# Mutating a helical minibinder against an HTH cro/C1-type domain-containing protein

The starting design is an 89-residue minibinder with three helices, modelled against an HTH cro/C1-type domain-containing protein. All structures and effects described here come from computation, not from experiment.

Target sequence: MIAFRYMLQQCGLSQDEAATFLETTPNQITAWCGTETKVPWHILDILANLYEQIRETANDTADTLTEELLSYGYDDIKNMPDDFTGFSKLPCRGAKLACVGMTVLLASRPLPDNWKNK

Starting binder: DDEEEEEEDEAIVAVARSLLPSVRRRVRRMFRDDSYDDDDLRSLIRLTFAVALLAKAVSDSPNPRVRRKSWSIVREAFDVARAVKARLR

Predicted complex (target, then binder):
Amino acid sequence: MIAFRYMLQQCGLSQDEAATFLETTPNQITAWCGTETKVPWHILDILANLYEQIRETANDTADTLTEELLSYGYDDIKNMPDDFTGFSKLPCRGAKLACVGMTVLLASRPLPDNWKNK
Amino acid sequence: DDEEEEEEDEAIVAVARSLLPSVRRRVRRMFRDDSYDDDDLRSLIRLTFAVALLAKAVSDSPNPRVRRKSWSIVREAFDVARAVKARLR
């Protein structure tokens, strides 16, 4: 399924991370990226749930980015931004990076007129 | 594996580095032209911190060049955000 590779990319998963997360082998991941293979629906459902988690975390993070972050010491990098994001709940580094990239995209838009009402 | 992860880390730092000068140029134009409101400033602070989060995401890279660059970008982002914050009412 050619689309499966793009689905992994949307979740930020490398082939090795996808194998670990989906509890399978790297060879199986490569096979599912092939044009002639079928991907089980429960595997696609697991990816859909991960994508939703990434999207929700990115939205929440973008909503909490405020000038109050200047009260944090950027010299103490271990504490920034551990407490104001949900990135630690994501299953692997690739998913965290996908979430950060999505956060940047959301933050690149002008604030809507009613952003404070959320 | 480890080499692919380091290449990805360097690419992420490169993206963060490319975004920050664009933010600085926008800040300079807004201050020069005096054509902005507080919501414009808050949008810039928000974007600047998102760039800092992007750089921070690779601050634990095994590559010492990536760690150094990521920290430098985070510091610069906070400096830019402070300059913008100074214009808020």

Binder helix 2 lies across the target's helices. Its L47, F49, A50 and L54 meet a largely nonpolar surface that includes target L65, L69, V100, V104 and A107, while R42 pairs with target E67 and R46 hydrogen-bonds to the target backbone. On helix 1, E5 and D9 form salt bridges with target R93, and I12 touches target L97. Helix 3 rests against target E67, L70, Y74 and I77.

Every mutation is in the binder. Each variant is compared with its parent, the best design up to that point.

## K85->L

Here K85->L is examined, and predicted binding is diminished by it. The helix 3 lysine lies against target E67 and L70, whereas leucine reaches only L70. A long, positively charged side chain may suit this partly acidic edge better. The parent is retained.

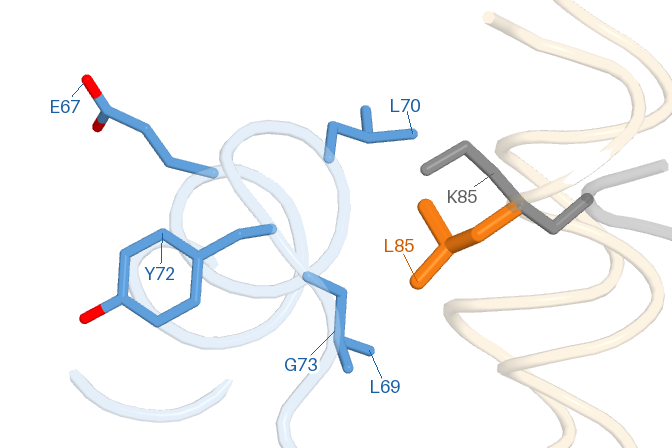
K85->L beside target E67, L69, L70 and Y72, with the old side chain gray, the new one orange and target residues blue. The close-ups each come from a single predicted structure, whose polar contacts are dashed; a bond that most other predictions lack is treated as absent in the text.

## L53->M and L54->A

The double mutant L53->M, L54->A is classified as strongly affinity-reducing in the model. In the parent's helix 2, L53 only grazes target T61, L65, V100 and T103, while L54 sits against target V100 and V104. The variant cannot be placed reliably. Alanine may leave a hydrophobic gap, but its effect cannot be separated from that of methionine. Neither is kept.

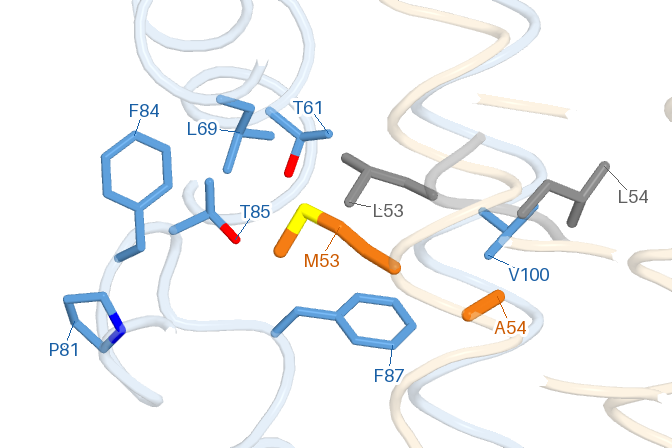
L53->M and L54->A near target T61, F84, F87 and V100.

## L47->Y

In silico, the L47->Y variant's affinity improves over the parent. Tyrosine occupies the same helix 2 site against target A107 and S108, and binder A50 gains contact with target T103. The broad ring may cover these small residues more fully and settle the helix against the surface. This variant becomes the parent.

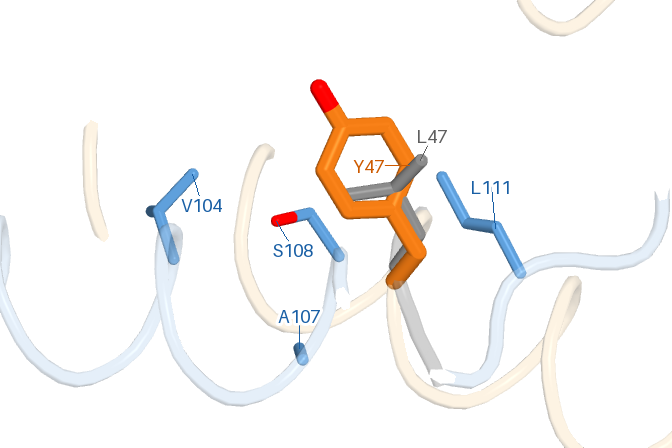
L47->Y with target V104, A107, S108 and L111.

## L53->Y

With L53->Y, predicted binding is greatly diminished. Leucine now rests on target L65, but tyrosine instead meets target T61, M80, V100 and T103, and the binder shifts. Binder R46 and F49 lose target L65, and Y47 loses target A107. The ring apparently cannot fit without displacing the rest of helix 2, so leucine stays.

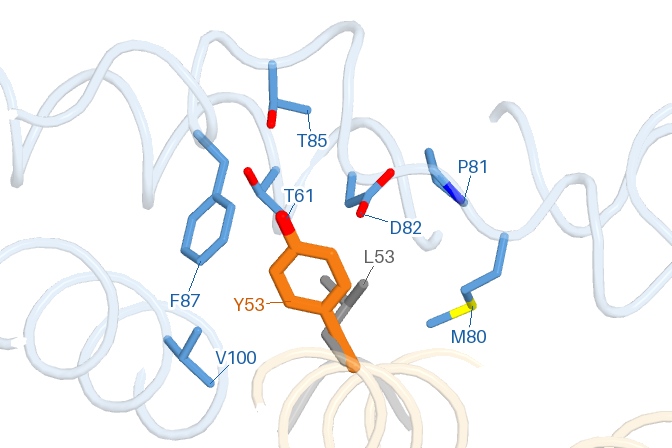
L53->Y among target T61, M80, F87 and V100.

## R42->K

The model classes R42->K as affinity-reducing. Arginine, on helix 2, forms a salt bridge with target E67. Lysine merely brushes target T66, and binder A50 loses target T103. Although the charge is conserved, the reach and branched tip of arginine seem necessary for this pairing. The parent is unchanged.

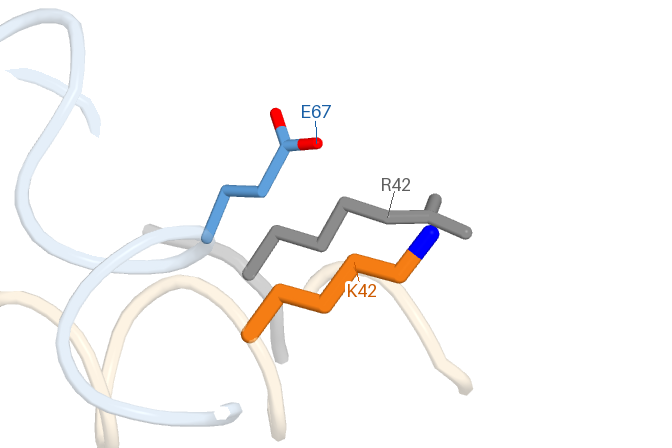
R42->K beside target E67.

## L53->E and R82->E

For L53->E with R82->E, computed affinity declines sharply relative to the parent. L53 contacts target L65, and R82 on helix 3 lies against target L70 and Y74. With both replaced, no dependable complex emerges. Burying a carboxylate among nonpolar residues is generally costly, although the charge reversal at position 82 may also contribute. Both are discarded.

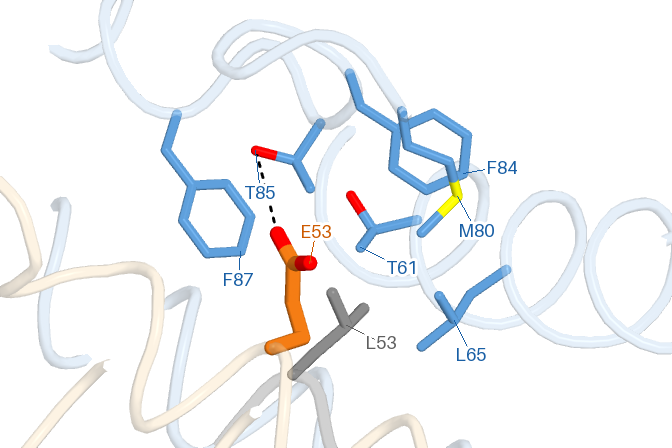
L53->E near target L65, M80, F84 and F87.

## I12->L and R82->K

Here I12->L and R82->K are examined together, and predicted binding is greatly diminished. On helix 1, leucine keeps the contact that isoleucine makes with target L97. On helix 3, lysine holds no stable contact where arginine touches target L70 and Y74. These modest changes do not readily explain so large a drop, and neither mutation can be singled out. The parent stands.

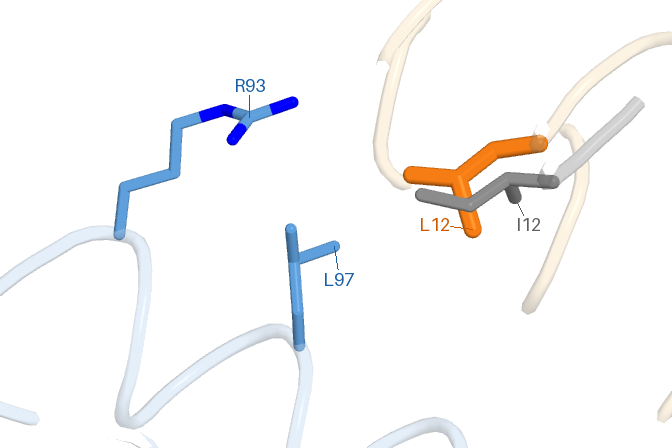
I12->L with target R93 and L97.

## E8->R

The mutant E8->R is predicted to be affinity-enhancing. The helix 1 glutamate pairs with target R93 in the parent. Arginine instead forms a salt bridge with target E17, hydrogen-bonds to the backbone of target G12 and lies against target L97. Binder E4 and E5 also gain contact with target S14, E5 through a hydrogen bond. This network appears to outweigh the new positive charge near target R93. The variant becomes the parent.

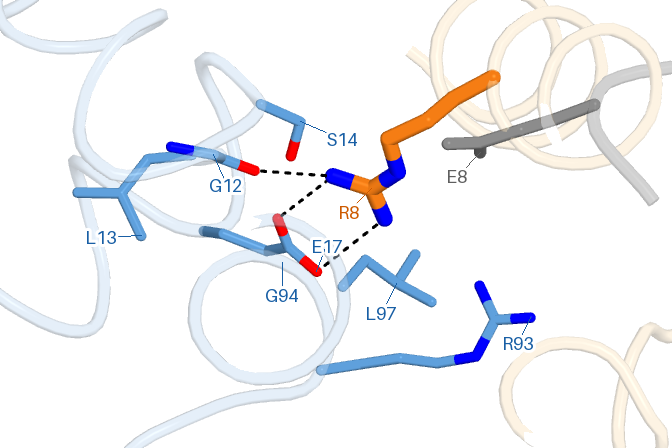
E8->R with target G12, S14, E17, R93 and L97.

## E5->R

In silico, the E5->R variant's affinity declines relative to the parent. Glutamate hydrogen-bonds to target S14, despite the nearby negative charge of target E17. Arginine lies instead against target R93, another like charge. Binder E4 loses target S14, and R8 loses its salt bridge with target E17, suggesting that E5 helps position its helix 1 neighbours. Glutamate is retained.

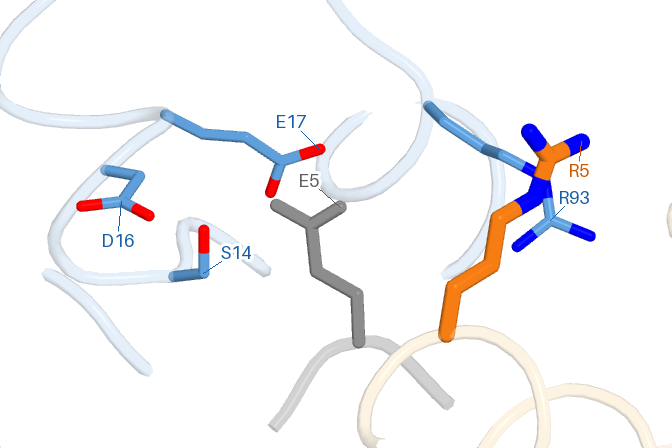
E5->R near target S14, D16, E17 and R93.

## L53->F and F78->H

Combining L53->F with F78->H greatly diminishes predicted binding. Position 53 exchanges target L65 and F84 for target T61, F87 and V100. On helix 3, histidine keeps contact with target Y74 and I77, adding target G73 and a hydrogen bond to the Y74 backbone. Binder F49 loses target L65, and E5 no longer rests on target S14. The resemblance to L53->Y suggests that a ring again fits poorly, though histidine is not tested alone. Neither is kept.

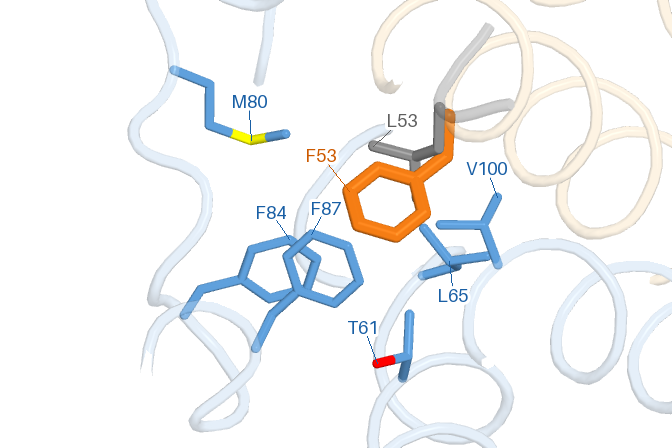
L53->F among target T61, L65, F84, F87 and V100.

## A50->Y and L88->K

The pair A50->Y, L88->K is classified as strongly affinity-reducing in the model, which finds no convincing arrangement for the complex. In the parent, A50 sits against target V104, while L88 on helix 3 has no persistent contact. Crowding by tyrosine on helix 2 is therefore the likelier cause, but the pair does not prove it. The parent is retained.

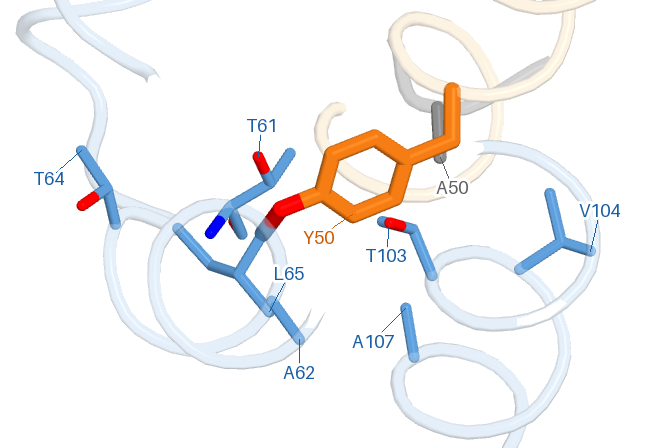
A50->Y near target A62, L65, T103, V104 and A107.

## E4->I

The computed affinity of E4->I falls far below the parent's. Glutamate touches target S14 and hydrogen-bonds to the backbone of target Q15, whereas isoleucine makes no lasting contact. Binder E5 also loses target S14, and R8 loses its bond to target G12. This wider disturbance of helix 1 may matter more than the loss at position 4 itself. The mutation is dropped.

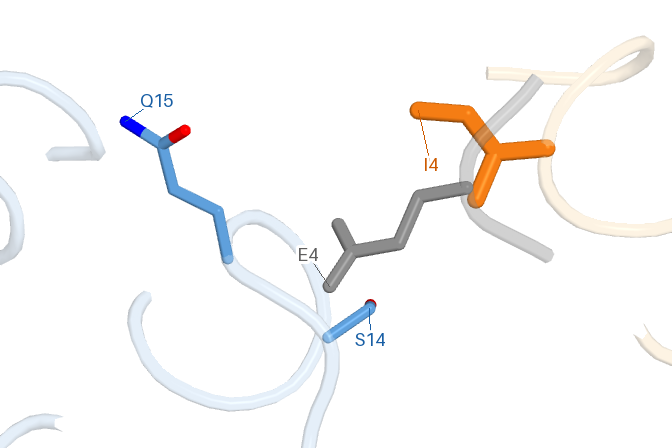
E4->I beside target S14 and Q15.

## D1->H

Here D1->H is examined, and predicted binding is essentially unaffected. The terminal aspartate lies against target D16, a like charge. Histidine loses both the contact and the possible repulsion, while binder E5 gains contact with target E17. These small changes may cancel. The parent stays.

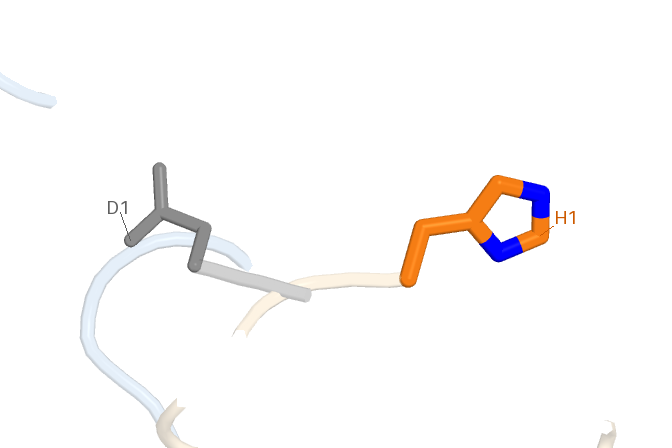
D1->H, with the old binder overlaid on the new pose and no target residue near enough to be drawn.

## R8->D

The model classes R8->D as strongly affinity-reducing. Aspartate retains none of arginine's contacts with target G12, E17 and L97. The binder shifts, and its E4 and E5 both lose target S14. A short acidic side chain presumably can neither span this site nor pair with target E17, and it does not recover the original glutamate's bridge to target R93. Arginine is kept.

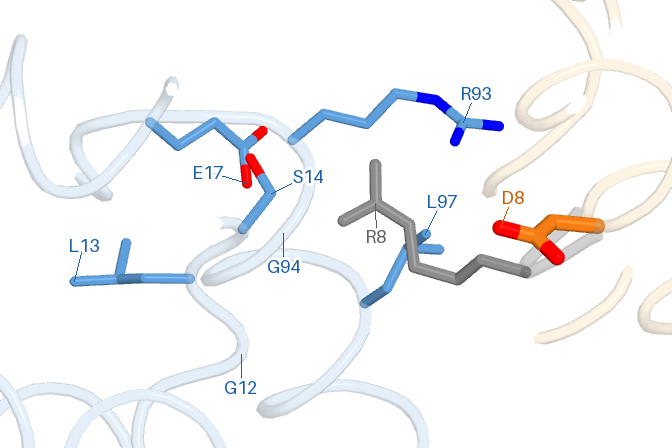
R8->D with target G12, S14, E17, R93 and L97.

## V74->A and R82->K

In silico, the affinity of the V74->A, R82->K variant improves over the parent. Valine only skims target I77, but alanine sits against it, perhaps letting helix 3 approach more closely. R82 has no stable contact in this parent, whereas lysine hydrogen-bonds to the backbone of target D75. Binder D1 gains a backbone hydrogen bond to target D16, and L53 loses target F84.

R82->K also occurs in the much poorer variant with I12->L, so its value may depend on context, and neither mutation here can take sole credit. Both pass into the new parent.

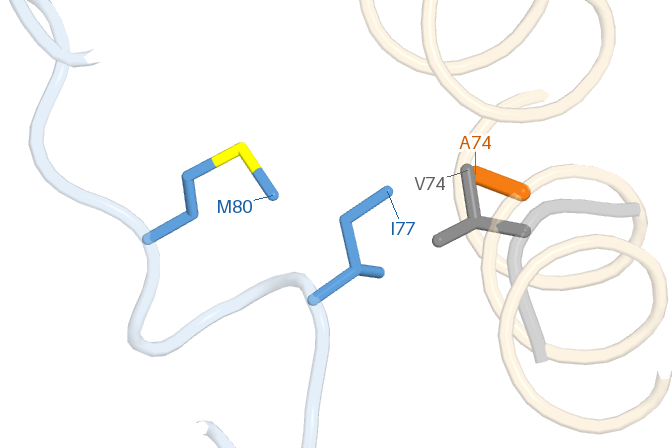
V74->A beside target I77 and M80.

## E4->L

Predicted binding is about unchanged by E4->L. Like isoleucine, leucine gives up the contacts with target S14 and Q15. This time, however, binder E5 keeps target S14, R8 keeps target G12, and D1 picks up a hydrogen bond to the target Q15 backbone. Glutamate's own contacts thus seem dispensable when the surrounding network survives. Leucine's greater helix propensity may help, although the two variants also have different parents. The parent is retained.

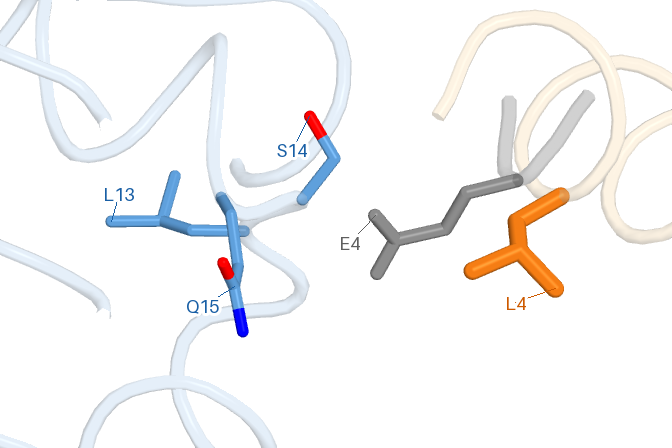
E4->L near target L13, S14 and Q15.

## F49->L and A50->D

The double mutant F49->L, A50->D is predicted to be strongly affinity-reducing. Phenylalanine spans target L65, L69, M80 and F84, of which leucine reaches only L69. Aspartate brings a charge against target T103 and V104, where alanine simply touches V104. Binder R42 and I45 also lose target T66. Reduced hydrophobic coverage and a poorly solvated charge could both contribute. Neither mutation is kept.

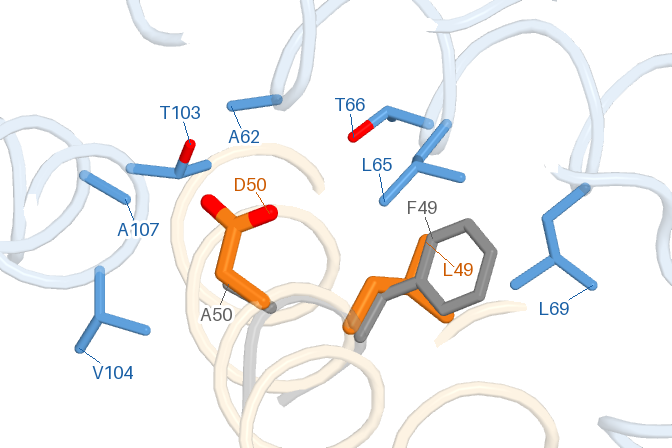
F49->L and A50->D with target L65, T66, L69, T103 and V104.

## F49->K

The modelled affinity of F49->K declines relative to the parent. Lysine forms a salt bridge with target E68 but abandons the patch of target L65, L69, M80 and F84. Binder R42 loses its bridge to target E67 and moves near the like charge of target K116, while R46 gains a hydrogen bond to target T66. The new polar contacts apparently do not repay these losses, and phenylalanine stays.

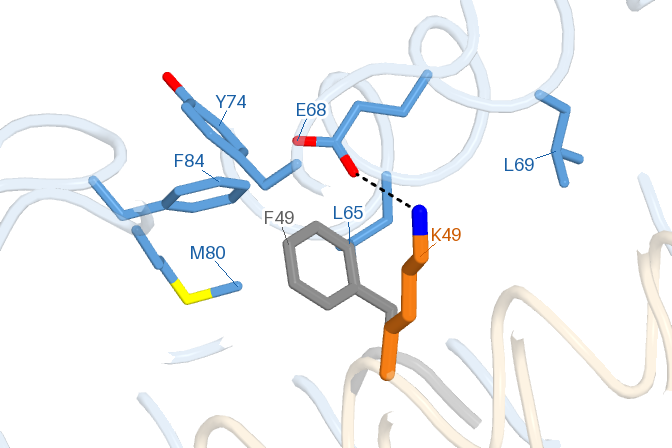
F49->K among target L65, E68, L69, M80 and F84.

## The resulting design and what the target favors

The best design carries E8->R, L47->Y, V74->A and R82->K. Its predicted binding is far better than that of the starting design, and its interface is modelled with confidence.

Final binder: DDEEEEERDEAIVAVARSLLPSVRRRVRRMFRDDSYDDDDLRSLIRYTFAVALLAKAVSDSPNPRVRRKSWSIAREAFDVAKAVKARLR

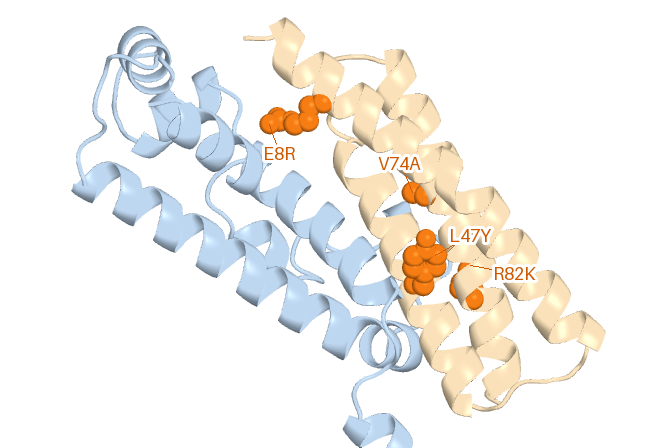
The whole final complex, with the target pale blue, the binder pale orange and the mutated side chains as orange spheres.

The predictions favor a closely fitted hydrophobic face on binder helix 2. This means phenylalanine at 49 over target L65, L69, M80 and F84, leucine at 53, and tyrosine at 47 beside target S108. A small A50 and an aliphatic L54 against target V104 also appear preferable, although they are changed only in double mutants.

Around this core, the predictions favor arginine at binder position 42 for target E67, arginine at 8 for target G12 and E17, and glutamate at 5 for target S14. On helix 3, they prefer lysine to leucine at 85, and alanine at 74 together with lysine at 82. Position 1 tolerates histidine, and position 4 tolerates leucine but not, in the setting tested, isoleucine.

The models argue against rings at 53, bulk at 50, charges within the hydrophobic face, and mutations that loosen the hold of helix 1 around target S14.